The target was an RNase H type-1 domain-containing protein from Actinomycetota.

Target sequence: MSRQYVIEADGGSRGNPGPAAYGTVVRDANDGRIVAEAAGYLGETTNNVAEYNGLVTGLQIVARLDPEAHVEARLDSKLVVEQMSGRWKIKHPDMRQLALQARDAFPAHQVTYTWVPREQNKLADALVNESLDAIAVGSDGEIERLY

Starting antibody Fv, with heavy (HC) and light (LC) chains each numbered sequentially: VH: DVQLQESGPSLVKPSQTLSLTCSVTGDSISNFDWSWIRKFPGNRLEYMGFVENDGYKEYNPSLKSRISITRDTSKNQYYLDLNSVTTEDTATYYCANDQKGYWGQGTLVTVSA VL: DIVLTQSPATLSVTPGNSVSLSCRASQSVSNYLHWYQQKSHESPRLLIKYASELESGIPSRFSGSGSGTDFTLSINSVETEDFGMYFCQQDEDNVSTFGGGTKLEIK

Predicted complex (target, then binder):
Amino acid sequence: MSRQYVIEADGGSRGNPGPAAYGTVVRDANDGRIVAEAAGYLGETTNNVAEYNGLVTGLQIVARLDPEAHVEARLDSKLVVEQMSGRWKIKHPDMRQLALQARDAFPAHQVTYTWVPREQNKLADALVNESLDAIAVGSDGEIERLY
Amino acid sequence: DVQLQESGPSLVKPSQTLSLTCSVTGDSISNFDWSWIRKFPGNRLEYMGFVENDGYKEYNPSLKSRISITRDTSKNQYYLDLNSVTTEDTATYYCANDQKGYWGQGTLVTVSA
Amino acid sequence: DIVLTQSPATLSVTPGNSVSLSCRASQSVSNYLHWYQQKSHESPRLLIKYASELESGIPSRFSGSGSGTDFTLSINSVETEDFGMYFCQQDEDNVSTFGGGTKLEIK
Repeated sequence: MSRQYVIEADGGSRGNPGPAAYGTVVRDANDGRIVAEAAGYLGETTNNVAEYNGLVTGLQIVARLDPEAHVEARLDSKLVVEQMSGRWKIKHPDMRQLALQARDAFPAHQVTYTWVPREQNKLADALVNESLDAIAVGSDGEIERLY
Repeated sequence: DVQLQESGPSLVKPSQTLSLTCSVTGDSISNFDWSWIRKFPGNRLEYMGFVENDGYKEYNPSLKSRISITRDTSKNQYYLDLNSVTTEDTATYYCANDQKGYWGQGTLVTVSA
Repeated sequence: DIVLTQSPATLSVTPGNSVSLSCRASQSVSNYLHWYQQKSHESPRLLIKYASELESGIPSRFSGSGSGTDFTLSINSVETEDFGMYFCQQDEDNVSTFGGGTKLEIK
């Protein structure tokens, strides 16, 4: 019986481009319990870069938990979902590099990508804001919680 | 269903700027990348350029000094400006998301004195 | 620029027969090669994406094959609604290019 995880990934940039951070939540798919949360500051970049970084980080966390798992990655970015699902060609070189990092982080055949509306991605969004708020008060904006 | 509709002048004088609008219905333009493609008399198609949802864009090198593609997400529209036109710019202009196979009906623009 | 050369320029066929249309790229485009149909006074219609993937709603008599530099669009048992122009497009480059087209005409 293979384990299943859900990743809720988000990213945001104030100004787009501007100060940006990613956020990611990893859940056990069987009971919905949060097993990990992460966020990090990215410096000056775009929403798309931030969204991709949330995905890469979430996949890296699952790879450490169980490399044999199946993953549903949920994002409120249609671009990331379509590109990682192979339905959209990746034209921007930064997105190509991040997509390669996602592919290196976890086997593609074990991941399904699902678009969700922004209001169904609130926890990941809160982590993005927590990271940016930490930067504003002089912290490094890096968050990692394991449960 | 996603639908695209081109609008703008059908006749432009040489040396002027050709300005076209693509109106998109059925989805947000923030969800896709969007292209302009033109068809010359004689059935030659030319990809002019695209803009992505975060503003990343690339243009055909043959046009890069004259072309601008922009968007207005509040109106769900994107735009083509082609500066300094000549009669060689006479073509049918399409707005498209060619990755998804979405094309407008096309609008013929004639450049003539 | 990647140049796509389509052949033949014109293909005359009686309905019911099968045909193949060729597209050759000046350098490898991997599988980033797509096929369009355009009838008079209509917008281009996507038939095949990524060399061989049939677009939803396109009749199964259309098929695509090839990779790298040599690609083929096949139409099994041509129907009267199939007459028109056929274009290949590559998007290995971000700014894509189109072939010059093949006109498929009756008899």

Nothing here was measured: all structures and outcomes came from a structure prediction model.

## Trial 1: HC 56

The first mutation put histidine in place of HC Tyr56, which lay against the target's His92 and Pro93. Predicted binding was greatly reduced, and the starting design remained the baseline, the best design so far. The model could not place the variant reliably, which suggested that a smaller, more polar ring could not supply the packing of tyrosine.

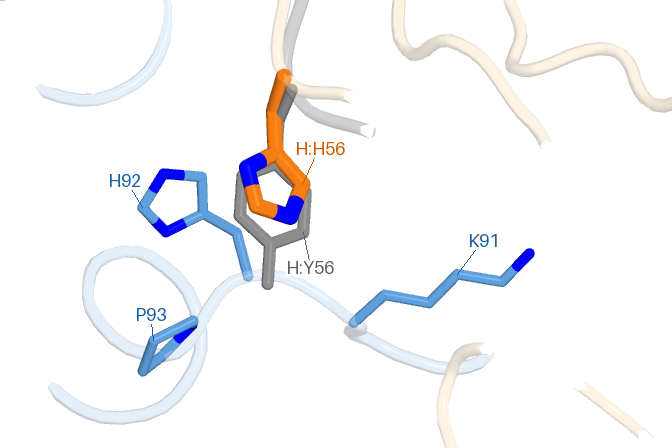
Histidine (orange) in place of HC Tyr56 (gray), with target Lys91, His92 and Pro93 (blue). Only one of the repeated predictions is pictured each time, with dashes for its possible hydrogen bonds; a bond that most other predictions lack is treated as absent in the text.

## Trial 2: HC 56

Leucine was tried in place of the same HC Tyr56, beside target His92 and Pro93. This variant scored far below the baseline and was dropped. Its binding geometry was also uncertain. Hydrophobic character alone seemed insufficient where a broad, flat ring had met the rings of histidine and proline.

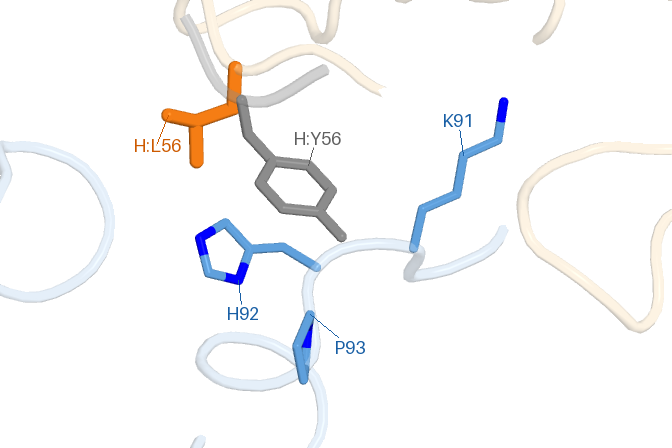
Leucine in place of HC Tyr56, overlaid on the baseline pose near target Lys91, His92 and Pro93.

## Trial 3: HC 31 and 58, LC 91

This trial combined glutamine in place of HC Asn31, tyrosine in place of HC Glu58 and asparagine in place of LC Asp91. On the target, the old residues had respectively rested against Lys78, grazed Lys91 and bonded through the backbone to Lys89.

The variant was predicted to bind more weakly and was not kept. The new residues made faint contact at most. HC Asp54 gained hydrogen bonds, but HC Gln99 let go of target Lys89, and HC Lys100 lost its salt bridge to target Glu82. Looser contact with Lys89 may have mattered, though no single mutation could be blamed.

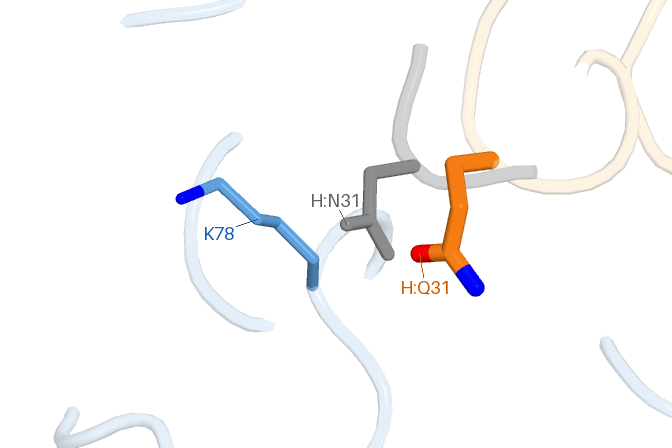
Glutamine in place of HC Asn31, with target Lys78.

## Trial 4: HC 32

Tyrosine went in place of HC Phe32, whose ring lay against target Trp88. Predicted binding was improved, and this became the baseline.

The new ring kept the tryptophan contact. Elsewhere, HC Asp98 gained a salt bridge to target Lys91, while HC Gln99 and HC Lys100 lost their contacts with target Lys89 and Glu82. The added hydroxyl showed no hydrogen bond to the target, so the benefit may have come from a small rearrangement around Lys91.

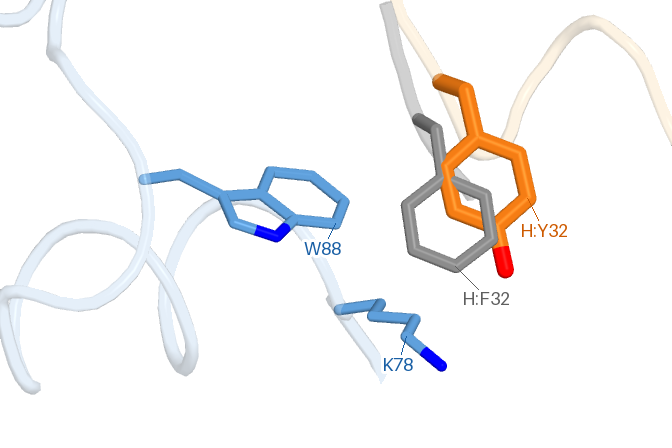
Tyrosine in place of HC Phe32, with target Lys78 and Trp88.

## Trial 5: HC 31

Aspartate was put in place of HC Asn31, which in this baseline only brushed target Trp88. Predicted binding was essentially unchanged, so asparagine stayed. The aspartate lay against target Lys78 and formed a salt bridge with it. Such pairs must repay the cost of shedding water, which may explain why this one brought no clear gain.

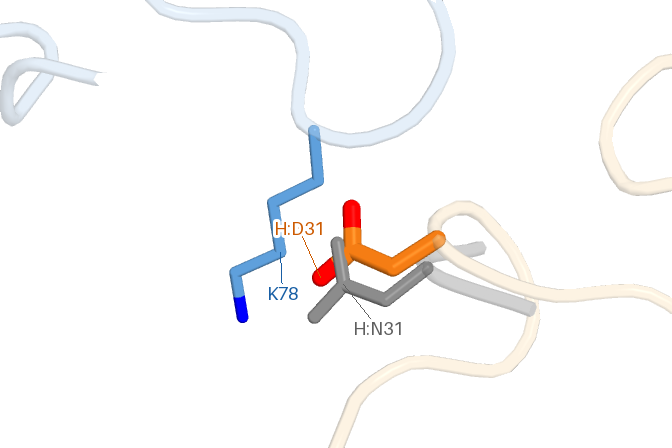
Aspartate in place of HC Asn31, with target Lys78.

## Trial 6: HC 50 and 58, LC 94

The mutations were tryptophan in place of HC Phe50, leucine in place of HC Glu58 and serine in place of LC Asn94. The phenylalanine and asparagine had flanked target Lys91, which the glutamate scarcely reached. The asparagine had also hydrogen-bonded to target Lys89 and the Lys91 backbone.

By the model, the variant was much less likely to bind, and it was discarded. No dependable pose emerged. Tryptophan may have crowded Lys91, or serine may have been too short to keep the hydrogen bonds, but the effects could not be separated.

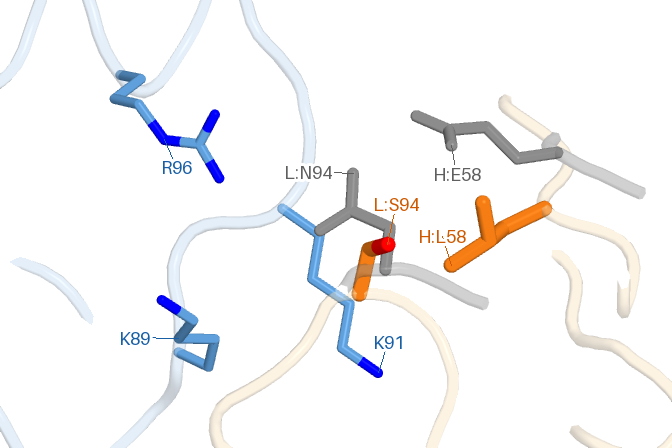
Serine in place of LC Asn94 and leucine in place of HC Glu58, with target Lys89, Lys91 and Arg96.

## Trial 7: HC 33, 52 and 55

Glutamate went in place of HC Asp33, and aspartate in place of both HC Glu52 and HC Gly55. Position 33 had formed a salt bridge with target Lys91, position 52 had skimmed target Lys91 and His92, and the glycine had made no lasting contact.

The combination scored above the baseline, and all three mutations were carried forward. HC Glu33 kept the salt bridge and added packing against Lys91. HC Asp52 touched the target only lightly, and HC Asp55 found no steady partner. HC Asp54 gained hydrogen bonds to target Asn16 and the Asn48 backbone, while HC Tyr56 lost contact with target Pro93. Either the new contacts or the extra negative charge could have helped.

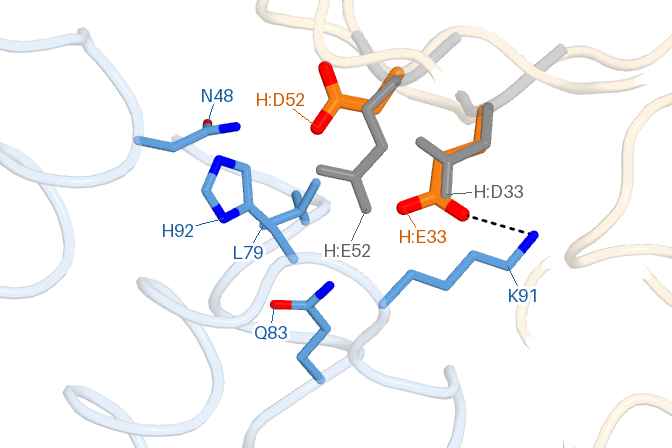
Glutamate in place of HC Asp33 and aspartate in place of HC Glu52, with target Asn48, Leu79, Gln83, Lys91 and His92.

## Trial 8: LC 91

Glutamate was tested in place of LC Asp91, whose backbone hydrogen-bonded to target Lys89. The variant scored about level with the baseline and was not adopted. The bond survived, as was reasonable for a main-chain contact. LC Asn94 lost its own hydrogen bond to Lys89 at no evident net cost.

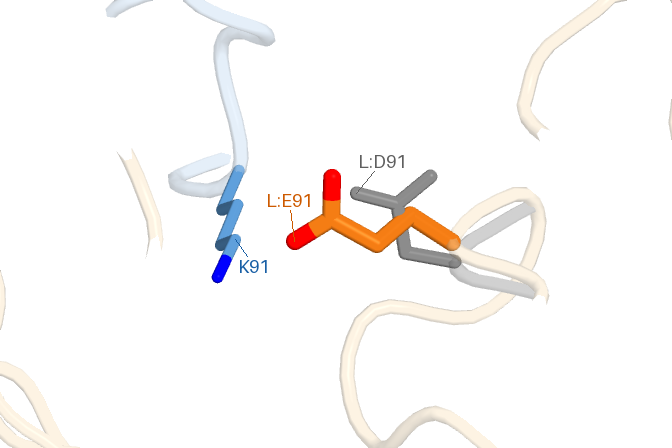
Glutamate in place of LC Asp91, with target Lys91.

## Trial 9: HC 98 and 99, LC 94

This variant had tryptophan in place of HC Asp98, valine in place of HC Gln99 and glutamine in place of LC Asn94. The old residues had respectively paired with target Lys91, leaned on target Trp88, and hydrogen-bonded to target Lys89 and the Lys91 backbone.

It was far inferior by the score, and the baseline stood. The model settled on no clear arrangement. Exchanging a charge partner of Lys91 for a bulky ring was one plausible cause, although the other mutations may have contributed.

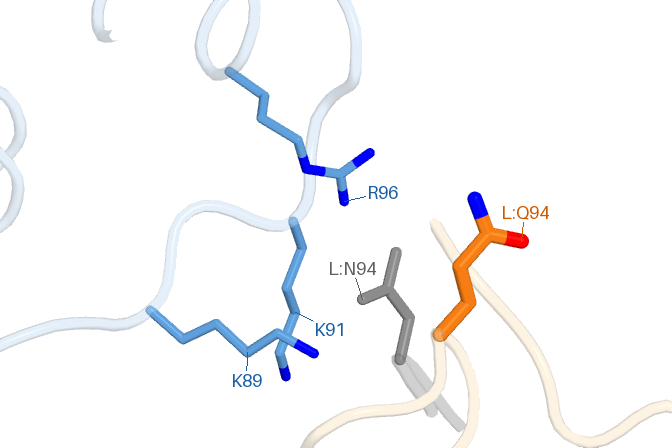
Glutamine in place of LC Asn94, with target Lys89, Lys91 and Arg96.

## Trial 10: HC 32, 33 and 52

Phenylalanine returned in place of HC Tyr32, aspartate in place of HC Glu33 and glutamate in place of HC Asp52. On the target, the outgoing residues had respectively contacted Trp88, paired with Lys91, and grazed Asn48 and His92.

Predicted binding was about the same, and the baseline was retained. HC Phe32 met target Lys78 and Trp88, and HC Asp33 kept the salt bridge. HC Asp98 lost its bridge to Lys91, perhaps offset by added contacts with target Pro93 and Lys89. This variant differed from the start only by HC Asp55, which suggested that this aspartate helped without direct contact, possibly through charge or loop shape.

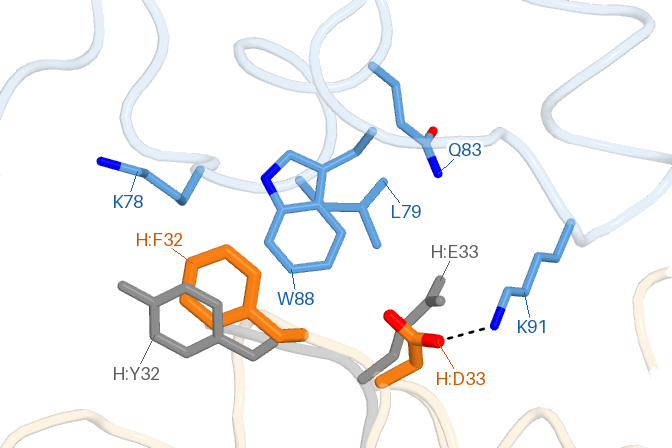
Aspartate in place of HC Glu33 and phenylalanine in place of HC Tyr32, with target Lys78, Trp88 and Lys91 among the residues drawn.

## Trial 11: HC 31 and 56, LC 93

Glutamine went in place of HC Asn31, and leucine in place of both HC Tyr56 and LC Asp93. The originals had touched target Lys78, His92 and, faintly, Lys89.

The design was predicted to bind far more weakly and was set aside. The antibody shifted on the target. HC Gln31 still met Lys78, but HC Leu56 now lay against target Asn16 and Thr46, and LC Leu93 had no stable contact. New bonds formed, while HC Asp54 lost its bond to Asn16 and LC Asp91 its bond to Lys89. Given trial 2, losing the tyrosine was the likeliest cause.

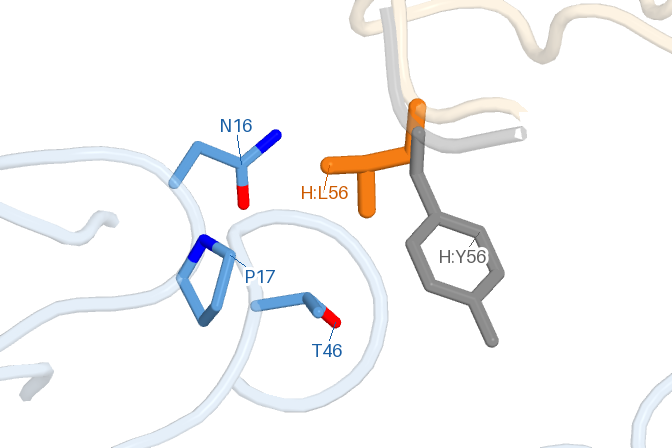
Leucine in place of HC Tyr56, with the old binder overlaid on the new pose near target Asn16, Pro17 and Thr46.

## Trial 12: HC 99

Asparagine was put in place of HC Gln99, which rested against target Trp88. The variant was predicted to bind more tightly and became the baseline. Asparagine touched the same tryptophan, so the contacts did not explain the gain. A shorter amide may have fitted with less strain or less loss of flexibility.

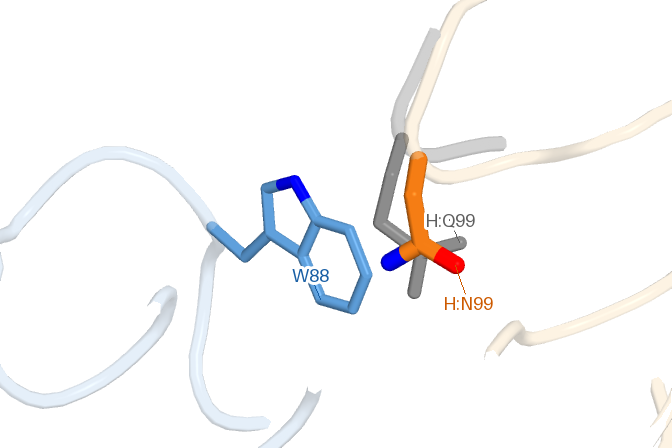
Asparagine in place of HC Gln99, with target Trp88.

## Trial 13: HC 31 and 50, LC 50

The trial put aspartate in place of HC Asn31, asparagine in place of HC Phe50 and isoleucine in place of LC Tyr50. The heavy-chain residues had lain against target Lys78 and Lys91, and the tyrosine had hydrogen-bonded to the backbone of target Arg87.

Predicted binding was reduced, and the mutations were dropped. Neither new heavy-chain residue held a contact, and the isoleucine merely brushed Arg87. Salt bridges from HC Asp27 to Lys78 and from HC Glu33 to Lys91 vanished, though LC Glu92 gained one to target Lys89. Since HC Asp31 alone had been neutral earlier, the loss of one or both aromatic residues was the more probable cause.

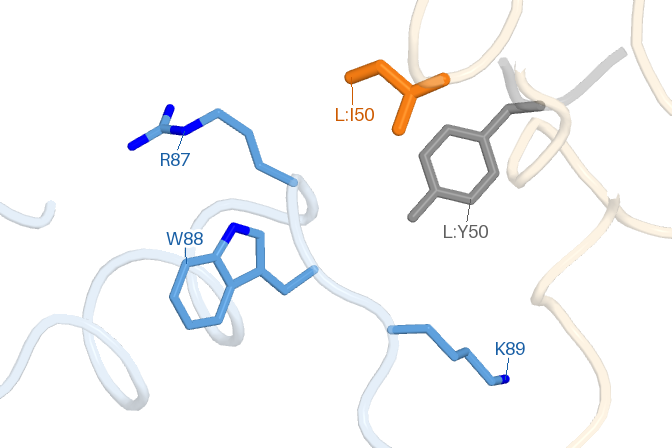
Isoleucine in place of LC Tyr50, with target Arg87, Trp88 and Lys89.

## Trial 14: HC 99

Tyrosine was tried in place of HC Asn99, the neighbour of target Trp88. It scored below the baseline, so asparagine was kept. The ring still met Trp88, and HC Asp54 gained packing against target Thr46, leaving no obvious cause among the contacts. Together with trial 12, the result hinted that this site suited a compact side chain.

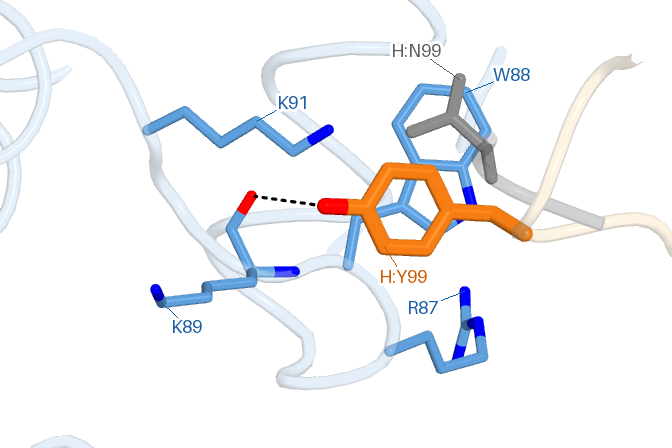
Tyrosine in place of HC Asn99, with target Arg87, Trp88, Lys89 and Lys91.

## What the predictions favored

The best design came from trial 12 and scored far above the start. Its mutations were HC Tyr32, Glu33, Asp52, Asp55 and Asn99, and its interface was modelled with confidence.

Final sequence: VH: DVQLQESGPSLVKPSQTLSLTCSVTGDSISNYEWSWIRKFPGNRLEYMGFVDNDDYKEYNPSLKSRISITRDTSKNQYYLDLNSVTTEDTATYYCANDNKGYWGQGTLVTVSA VL: DIVLTQSPATLSVTPGNSVSLSCRASQSVSNYLHWYQQKSHESPRLLIKYASELESGIPSRFSGSGSGTDFTLSINSVETEDFGMYFCQQDEDNVSTFGGGTKLEIK

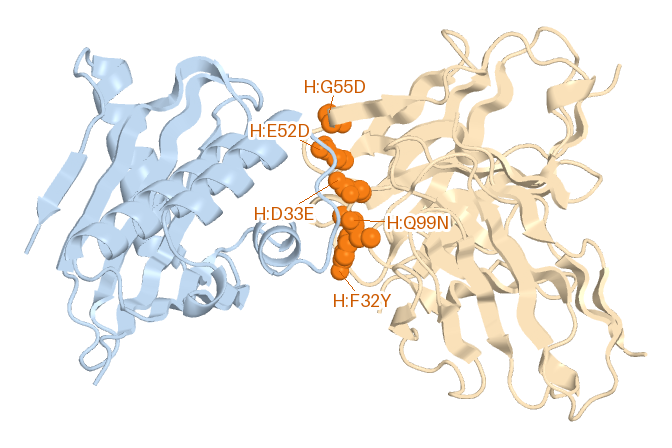
The final complex, with the target pale blue, the binder pale orange and side chains that differ from the start as orange spheres.

The predictions favored an acidic, aromatic surface facing the target's lysines. Target Lys91 was central, with HC Glu33 and HC Asp98 meeting its charge and HC Phe50 and LC Asn94 lying alongside it. Target Lys89 was held by LC Tyr32, LC Asn94 and the backbones of LC Asp91 and Glu92, while target Lys78 paired with HC Asp27.

Around these lysines, the model preferred tyrosine at HC 56 against target His92, and an aromatic ring at HC 32 with a short amide at HC 99 against target Trp88. The small polar HC Asn53 and Asp54 served the target patch of Asn16, Thr46 and Asn48, and LC Tyr50 bonded to the backbone of target Arg87. Aspartate at HC 55 appeared to help indirectly.

The clearest changes to avoid were histidine or leucine at HC 56 and tyrosine at HC 99. Combinations that replaced HC Phe50, HC Asp98 or LC Asn94 around target Lys91 also reduced predicted binding, and an extra salt bridge from HC 31 was not enough to improve it.